# Nanobody mutations against a bacterial flavin reductase family protein

The target, a bacterial flavin reductase family protein: MEIDPRTFRKAMGCFATGVTVATVRAADGRLGGVTISSFTSVSLDPPLVLFCLDKKASDLEVFRAGSHFAIHVLRAEQKELSIHFASSKADKWAGIAQTPGIDGTPILSHCLAVYQCKTERIHDEGDHIVLIGRIVKLDYDAGGQPLVYFRGNYAEIA

The starting nanobody (both chains are numbered sequentially, without an antibody scheme): QVQLVESGGGLVQAGGSLRLSCAASRSLLSLMDVGWYRQAPGKQRELVADITTDGRTKYADSVKGRFTIARDNAKNTAYLQMNSLKPEDTAVYYCNAIRYEDLNMDLWGQGTQVTVSS

Modelled complex:
Amino acid sequence: MEIDPRTFRKAMGCFATGVTVATVRAADGRLGGVTISSFTSVSLDPPLVLFCLDKKASDLEVFRAGSHFAIHVLRAEQKELSIHFASSKADKWAGIAQTPGIDGTPILSHCLAVYQCKTERIHDEGDHIVLIGRIVKLDYDAGGQPLVYFRGNYAEIA
Amino acid sequence: QVQLVESGGGLVQAGGSLRLSCAASRSLLSLMDVGWYRQAPGKQRELVADITTDGRTKYADSVKGRFTIARDNAKNTAYLQMNSLKPEDTAVYYCNAIRYEDLNMDLWGQGTQVTVSS
């Protein structure tokens, strides 16, 4: 018996999440960036996080090739940034302000939190890969409101 | 917010035709499977037609041969061509766009009324 994809997504949408943008730079200078709702912490010791990336993602090979990646937890005001990195436009990085992080990883400004990670491990899992990262530098804002995702759309904290 | 906007509904005589359009407010529709649903008063919303990102289509038995779903990714728009309309097709028609990538999107339009007079 197959689970209907529309039913699957509606069921998964019951789990509210924050919204992140994952970024990466390959050694050849290619940049990758993708909006992700599948982020979670994994371990404190060592400090591990993960996210899942669709094998059809245009930037898949940049994430596979990069030695580091950064996770940006978005603020409520950053919905447009979320929409931007959810698109597959070829010029995704045009007009995007970014600074180099560890190993040249693109760092986006004004986010609620930023986790700079060394790629620890990549697993193939069905139609996605799972990237495990070891946090090597983190920053966060103790204030501010997060961008929230619920039932396949943006939501607010009440 | 990303919004879907339906247009093209209205009143039409039985046997007539209408073409519904669904336009997205962002250039995202090329990444999304699009479905048209309809809901008559007192009934559950039902899938009428659906088209995948790579163009594969599926239709409810009640509309096969009469309705055609299409997409125009360059215009960020999907269409439902409805021919040989029957009074039983009277409903509010909703566009739904859904995406399988890493931010799962499930977007609905506000609906457009189609009324088929006998």

All structures and outcomes here are computed predictions, and none has been tested experimentally.

## Asp106Pro

The binder's Asp106 lies in CDR3, with no assignable contacts because the starting design has no reliable pose. Does Asp106Pro improve predicted binding?

No, predicted binding worsens, and the starting design remains the template. Proline removes a charge and restricts the backbone, but there is still no dependable pose to explain the result.

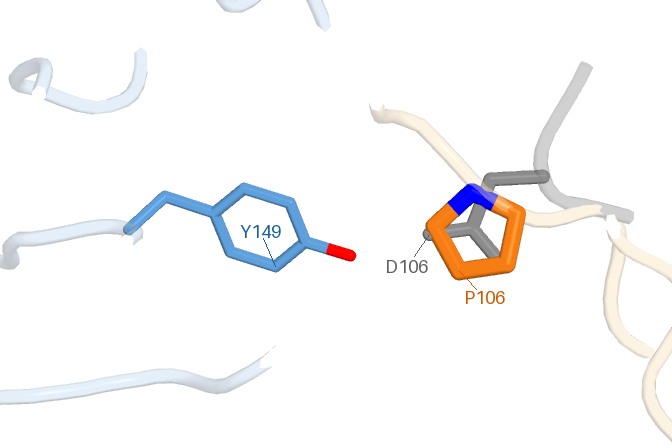
Asp106Pro with target Tyr149, the old binder overlaid on the new pose, showing the old side chain in gray, the new in orange and target residues in blue. The close-ups each come from a single predicted structure, whose polar contacts are dashed; some don't hold up in repeat predictions, and the text doesn't count them.

## Leu28Tyr + Leu103Tyr

These leucines, in CDR1 and CDR3, also lack known partners. What would making both aromatic do to target engagement?

Engagement is probably weaker, so the template stays. The pose remains uncertain, and neither tyrosine can be singled out.

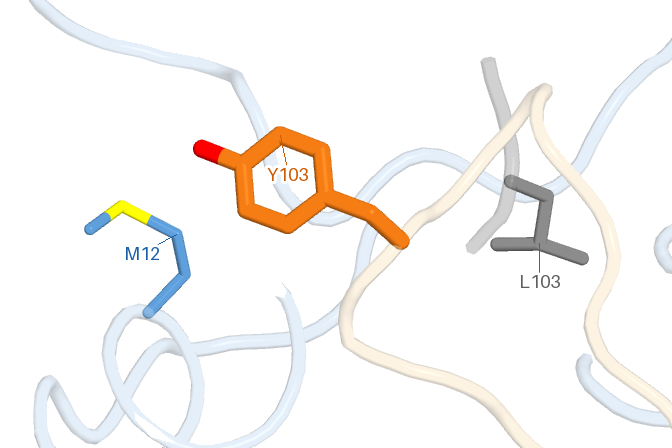
Leu103Tyr with target Met12, the old binder overlaid on the new pose.

## Tyr100Lys

Tyr100 is in CDR3, its contacts still undefined. Would you expect a flexible, positive lysine to help here?

No, it is predicted to hinder engagement and is dropped. Losing the ring may matter, but no trustworthy pose shows why.

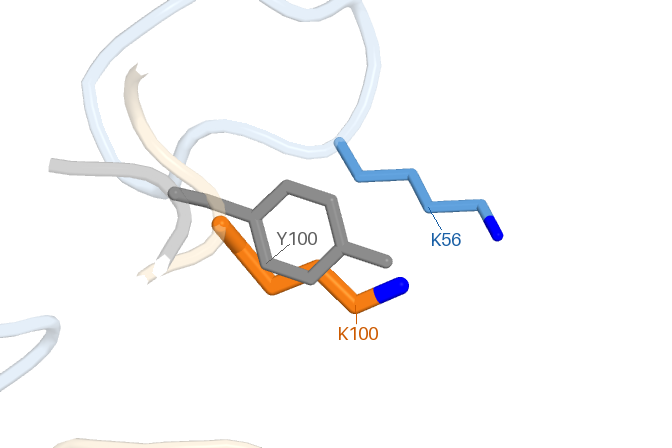
Tyr100Lys with target Lys56, the old binder overlaid on the new pose.

## Ile98Tyr + Met105Asn

Neither hydrophobic CDR3 residue has established contacts. Does this pair of mutations leave the target more firmly bound than the template does?

No, less firmly in the prediction, and neither is kept. The binder's placement stays unresolved, as does the cause.

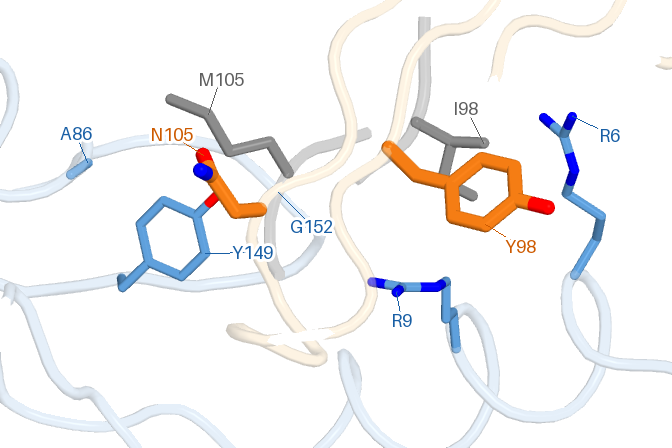
Ile98Tyr + Met105Asn with target Arg6, Arg9, Ala86, Tyr149 and Gly152.

## Glu101Leu + Asp102Glu

These acidic CDR3 neighbors have no defined partners yet. True or false: removing one charge and lengthening the other side chain strengthens predicted binding?

True, predicted binding improves, and this becomes the template. A credible pose appears, with Leu101 against target His128. Glu102 pairs its backbone with target Ile36 and Ser37 and hydrogen-bonds to His128 and the backbone of Asp54, despite that residue's like charge. Longer reach and less negative charge may both help, but this step cannot separate them.

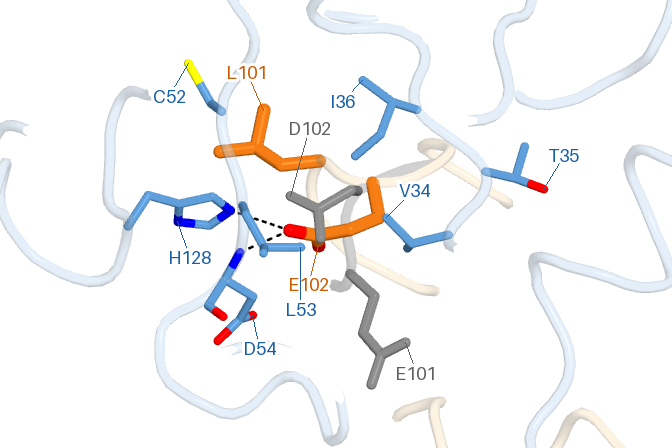
Glu101Leu + Asp102Glu with target Ile36, Leu53, Asp54 and His128.

## Arg99Gly

In CDR3, Arg99 hydrogen-bonds to the backbone of target Ala86. Does removing its side chain improve predicted binding?

Yes, greatly, giving a new template. The Gly99 backbone hydrogen-bonds to target Arg9. Binder Leu31 leaves target Ser88 for Asp54 and Lys56 and also bonds to Arg9, while binder Ser30 and Ile98 lose contacts with Ser88 and Arg6, respectively. Shedding a bulky positive group probably lets the loops settle around the target's arginine.

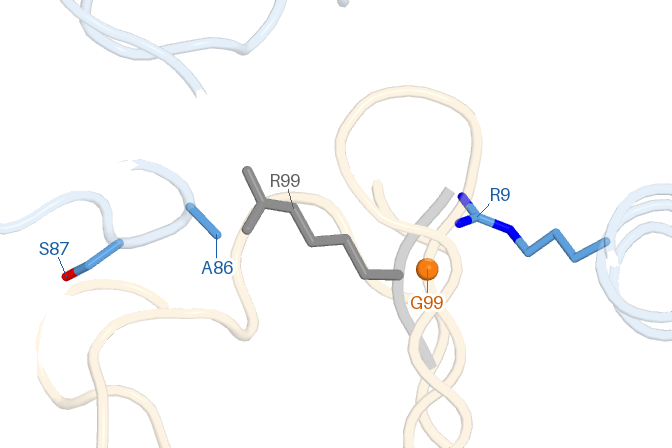
Arg99Gly with target Arg9, Ala86 and Ser87.

## Met105Leu

Met105, in CDR3, only grazes target Ile83, Tyr149 and Gly152. What would a branched leucine do to engagement?

Probably nothing appreciable, so methionine stays. Leu105 rests against target Tyr149, Asn153 and Tyr154, but binder Leu31 and Tyr100 lose contacts with target Arg9. The gains and losses may cancel.

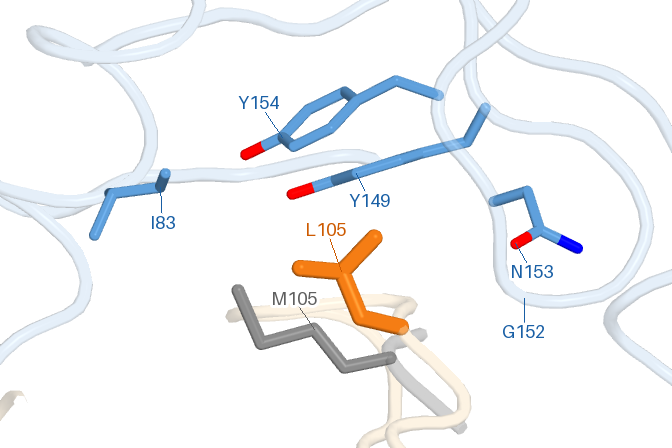
Met105Leu with target Ile83, Tyr149, Gly152, Asn153 and Tyr154.

## Ile98Lys

Ile98 lies against Arg9 and Lys10 on a target helix, its backbone bonded to Arg9. Would you expect lysine to help?

No, it is predicted to hinder engagement severely and is discarded. No reliable pose survives. Isoleucine's compact shape probably suits this spot, and lysine also brings positive charge to a positive patch.

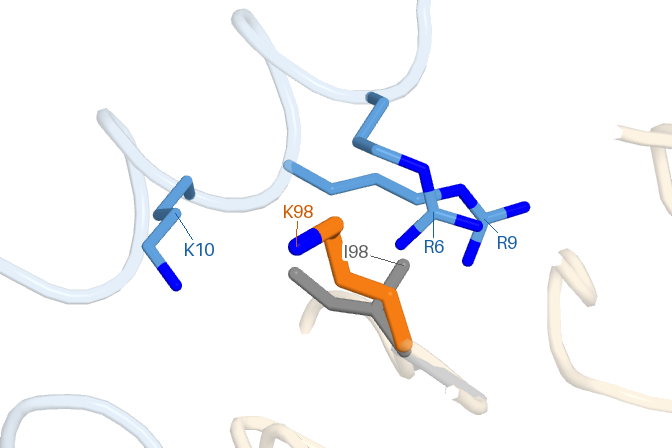
Ile98Lys with target Arg6, Arg9 and Lys10, overlaid on the earlier pose.

## Asp106Pro on the current template

Asp106 now forms a salt bridge with target Lys10. Is the target held more firmly with proline here?

No, far less firmly in the prediction, so aspartate stays. The pose becomes uncertain. Proline can neither pair with lysine nor donate a backbone hydrogen bond, and it may distort the loop.

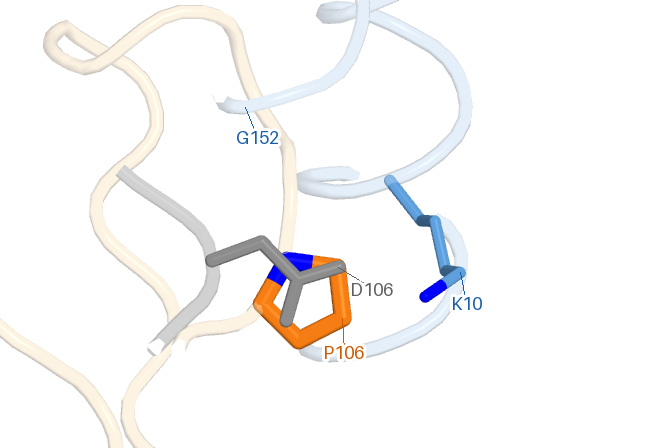
Asp106Pro with target Lys10 and Gly152, overlaid on the earlier pose.

## Tyr100Trp + Leu101Thr

Tyr100 nestles among target Phe8, Arg9, Met12 and His128, while Leu101 pairs its backbone with Ser37 and Ser38 and touches Cys52. True or false: a larger ring and a smaller, polar neighbor strengthen predicted binding?

False; predicted binding is much weaker, and both are dropped. Trp100 merely brushes target Arg9 and Asp54, and Thr101 skims Ala86. Either mutation might unseat this stretch of CDR3.

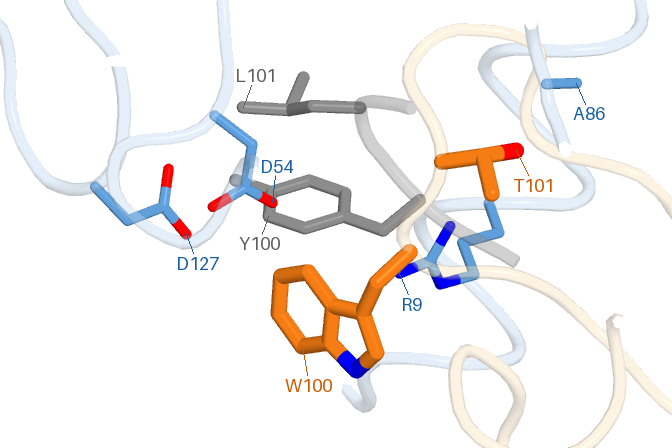
Tyr100Trp + Leu101Thr with target Arg9, Asp54, Ala86 and Asp127, the old binder overlaid on the new pose.

## Met32Tyr

Met32, in CDR1, makes only glancing contact with target Arg9. Does tyrosine improve predicted binding?

No, predicted binding is far worse, and the template stands. The variant has no dependable pose. Methionine's slight contact does not explain this; perhaps the ring disturbs the loop's shape.

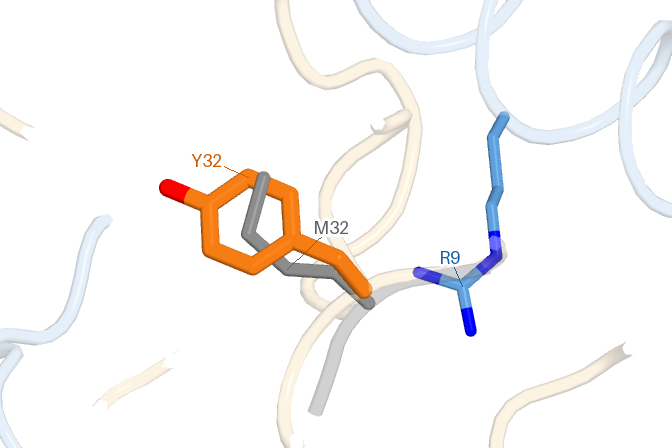
Met32Tyr with target Arg9, overlaid on the earlier pose.

## Thr53Tyr

Thr53, in CDR2, scarcely reaches target Arg9 and Lys56. What would tyrosine do to engagement?

Engagement is probably stronger, and Tyr53 joins the template. It hydrogen-bonds to target Asp54 and lies against both Asp54 and Lys56. A long ring with a polar tip seems to span the gap, outweighing binder Leu101's lost backbone pairing with target Ser38 and contact with Cys52.

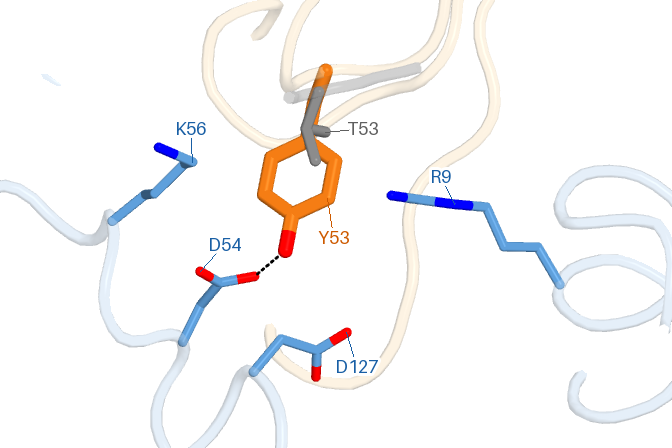
Thr53Tyr with target Arg9, Asp54, Lys56 and Asp127.

## Ile98Phe

Ile98 still contacts target Arg9 and Lys10. Would you expect a larger hydrophobic residue to help?

No, it is predicted to hinder engagement badly, so isoleucine stays. Phe98 touches target Arg6 and Arg9, but the pose shifts and binder Leu31 loses Arg9, Asp54 and Lys56. Given the lysine result, shape appears to matter as well as charge.

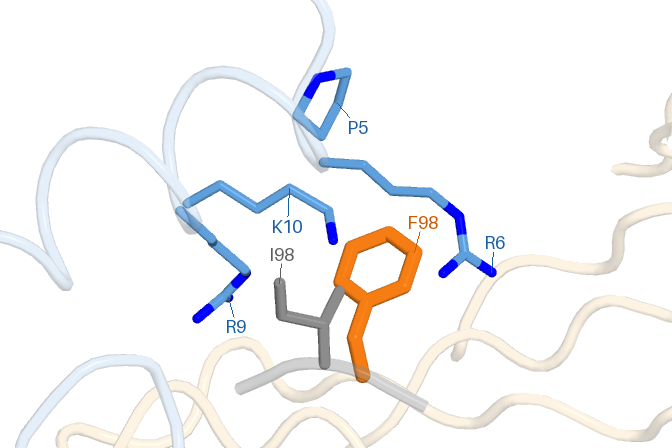
Ile98Phe with target Pro5, Arg6, Arg9 and Lys10.

## Leu31Tyr + Tyr100Phe

In CDR1, Leu31 touches target Asp54, Lys56 and Ala57, its backbone bonded to Arg9. Tyr100 sits among target Phe8, Arg9, Met12 and His128. Does enlarging the first and removing the second's hydroxyl give a firmer hold?

No, the predicted hold is far looser, and neither is kept. Tyr31 moves to target Ser88, Phe100 touches Arg9 and Asp54, and binder Tyr53 loses Asp54. The loops seem displaced, though either mutation could be responsible.

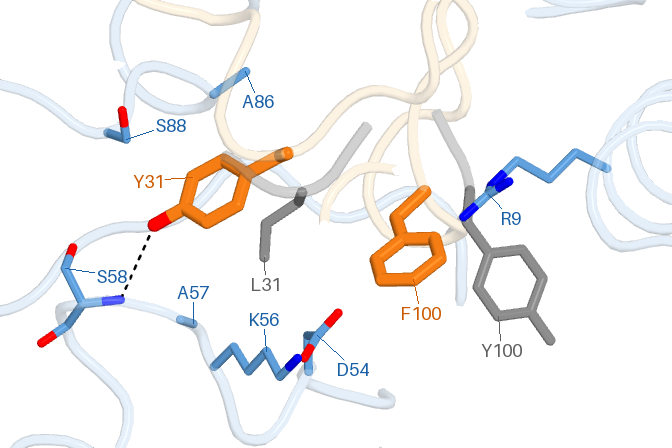
Leu31Tyr + Tyr100Phe with target Arg9, Asp54, Lys56, Ala57 and Ser88.

## Gly99Asp + Glu102Gln

Gly99 bonds to target Arg9. Glu102 bonds to target Ile36, Ser37, His128 and the backbone of Asp54, close to that residue's negative charge. True or false: moving the binder's charge from 102 to 99 strengthens predicted binding?

False; predicted binding is much weaker, and the template is unchanged. No convincing pose remains. Position 99 may lack room for a side chain, or glutamine may replace glutamate's bonds poorly.

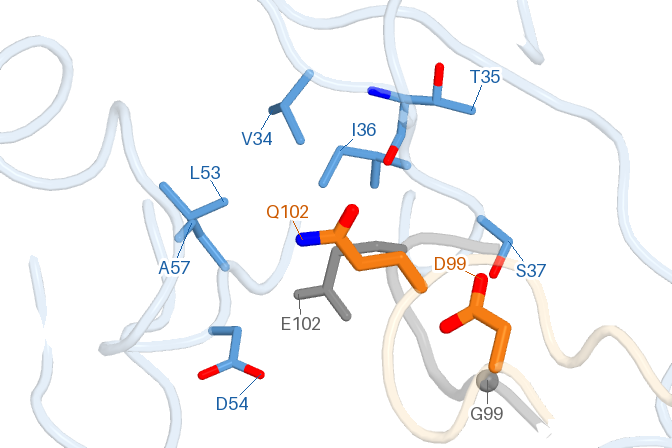
Gly99Asp + Glu102Gln with target Ile36, Ser37, Leu53 and Asp54.

## Tyr53His

Tyr53 bonds to target Asp54 and leans on Lys56. Does a smaller polar ring improve predicted binding?

No, predicted binding falls sharply, so tyrosine stays. His53 bonds to target Arg9 instead, and binder Tyr37 gains a bond to Arg6. Like threonine, histidine may be too short to bond to Asp54.

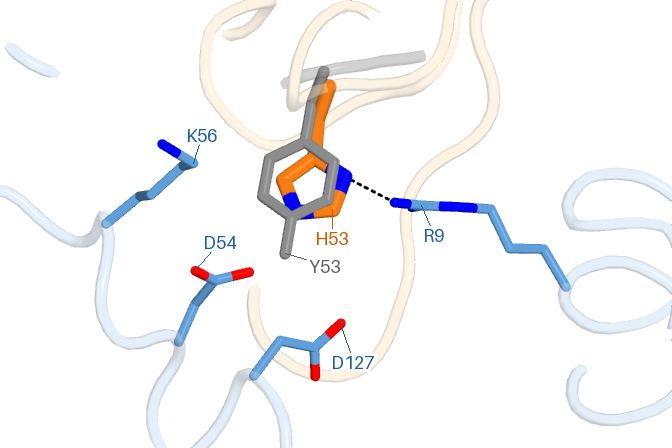
Tyr53His with target Arg9, Asp54, Lys56 and Asp127.

## Leu31Glu

Leu31 rests on target Asp54, Lys56 and Ala57. What would a negative charge here do to engagement?

Engagement is probably much weaker, and the mutation is dropped. Glu31 bonds to target Ser88, while binder Ser27 loses Ser88 and Asp33 loses its packing against Arg9. Tyr31 also ended up at Ser88, suggesting that the original site prefers a modest nonpolar group; Asp54 may additionally repel glutamate.

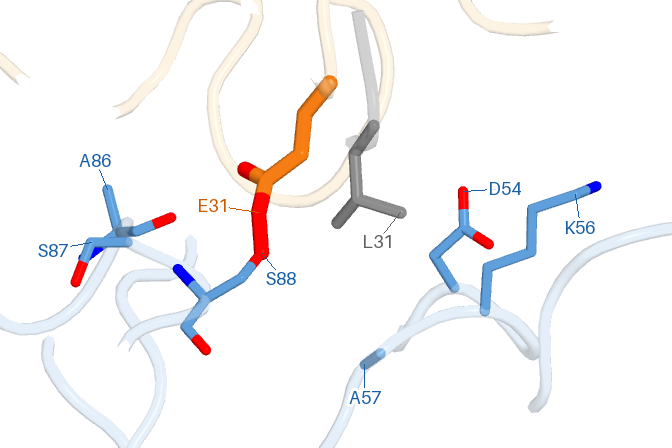
Leu31Glu with target Asp54, Lys56, Ala57 and Ser88.

## What this target wants

The best design carries Thr53Tyr + Arg99Gly + Glu101Leu + Asp102Glu. It has a confident modelled interface and is predicted to bind far better than the start.

Its sequence: QVQLVESGGGLVQAGGSLRLSCAASRSLLSLMDVGWYRQAPGKQRELVADITYDGRTKYADSVKGRFTIARDNAKNTAYLQMNSLKPEDTAVYYCNAIGYLELNMDLWGQGTQVTVSS

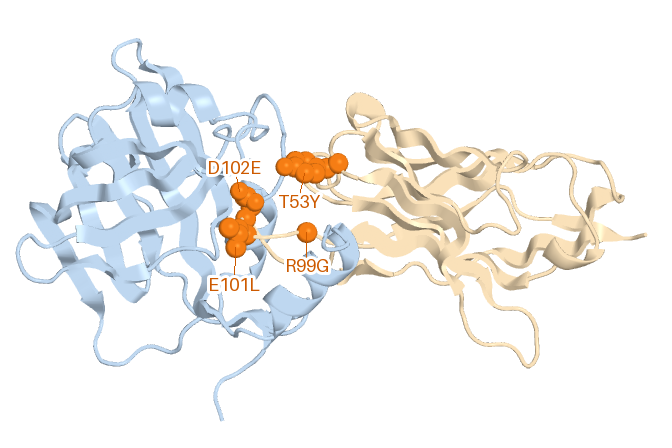
The final complex, with the target pale blue, the binder pale orange and side chains that differ from the start as orange spheres.

At the target's positive helix, the predictions favor compact Ile98, glycine at 99 and Tyr100 around Arg9. Binder acids complement the charge: Asp33 pairs with Arg9, Asp50 with Arg6 and Asp106 with Lys10, though only Asp106 was varied.

At target Ile36, Ser37 and His128, they favor Leu101 and Glu102 as a pair, supplying backbone pairing and a long hydrogen-bonding side chain. At target Asp54 and Lys56, they favor nonpolar Leu31 and the reach of Tyr53. Binder position 105 accepts methionine or leucine.

The predictions argue against arginine at 99, lysine or an aromatic ring at 98, glutamate at 31, tyrosine at 32, shorter residues at 53 and proline at 106. Every variant that replaced Tyr100 also fared worse, although only the lysine was tried alone.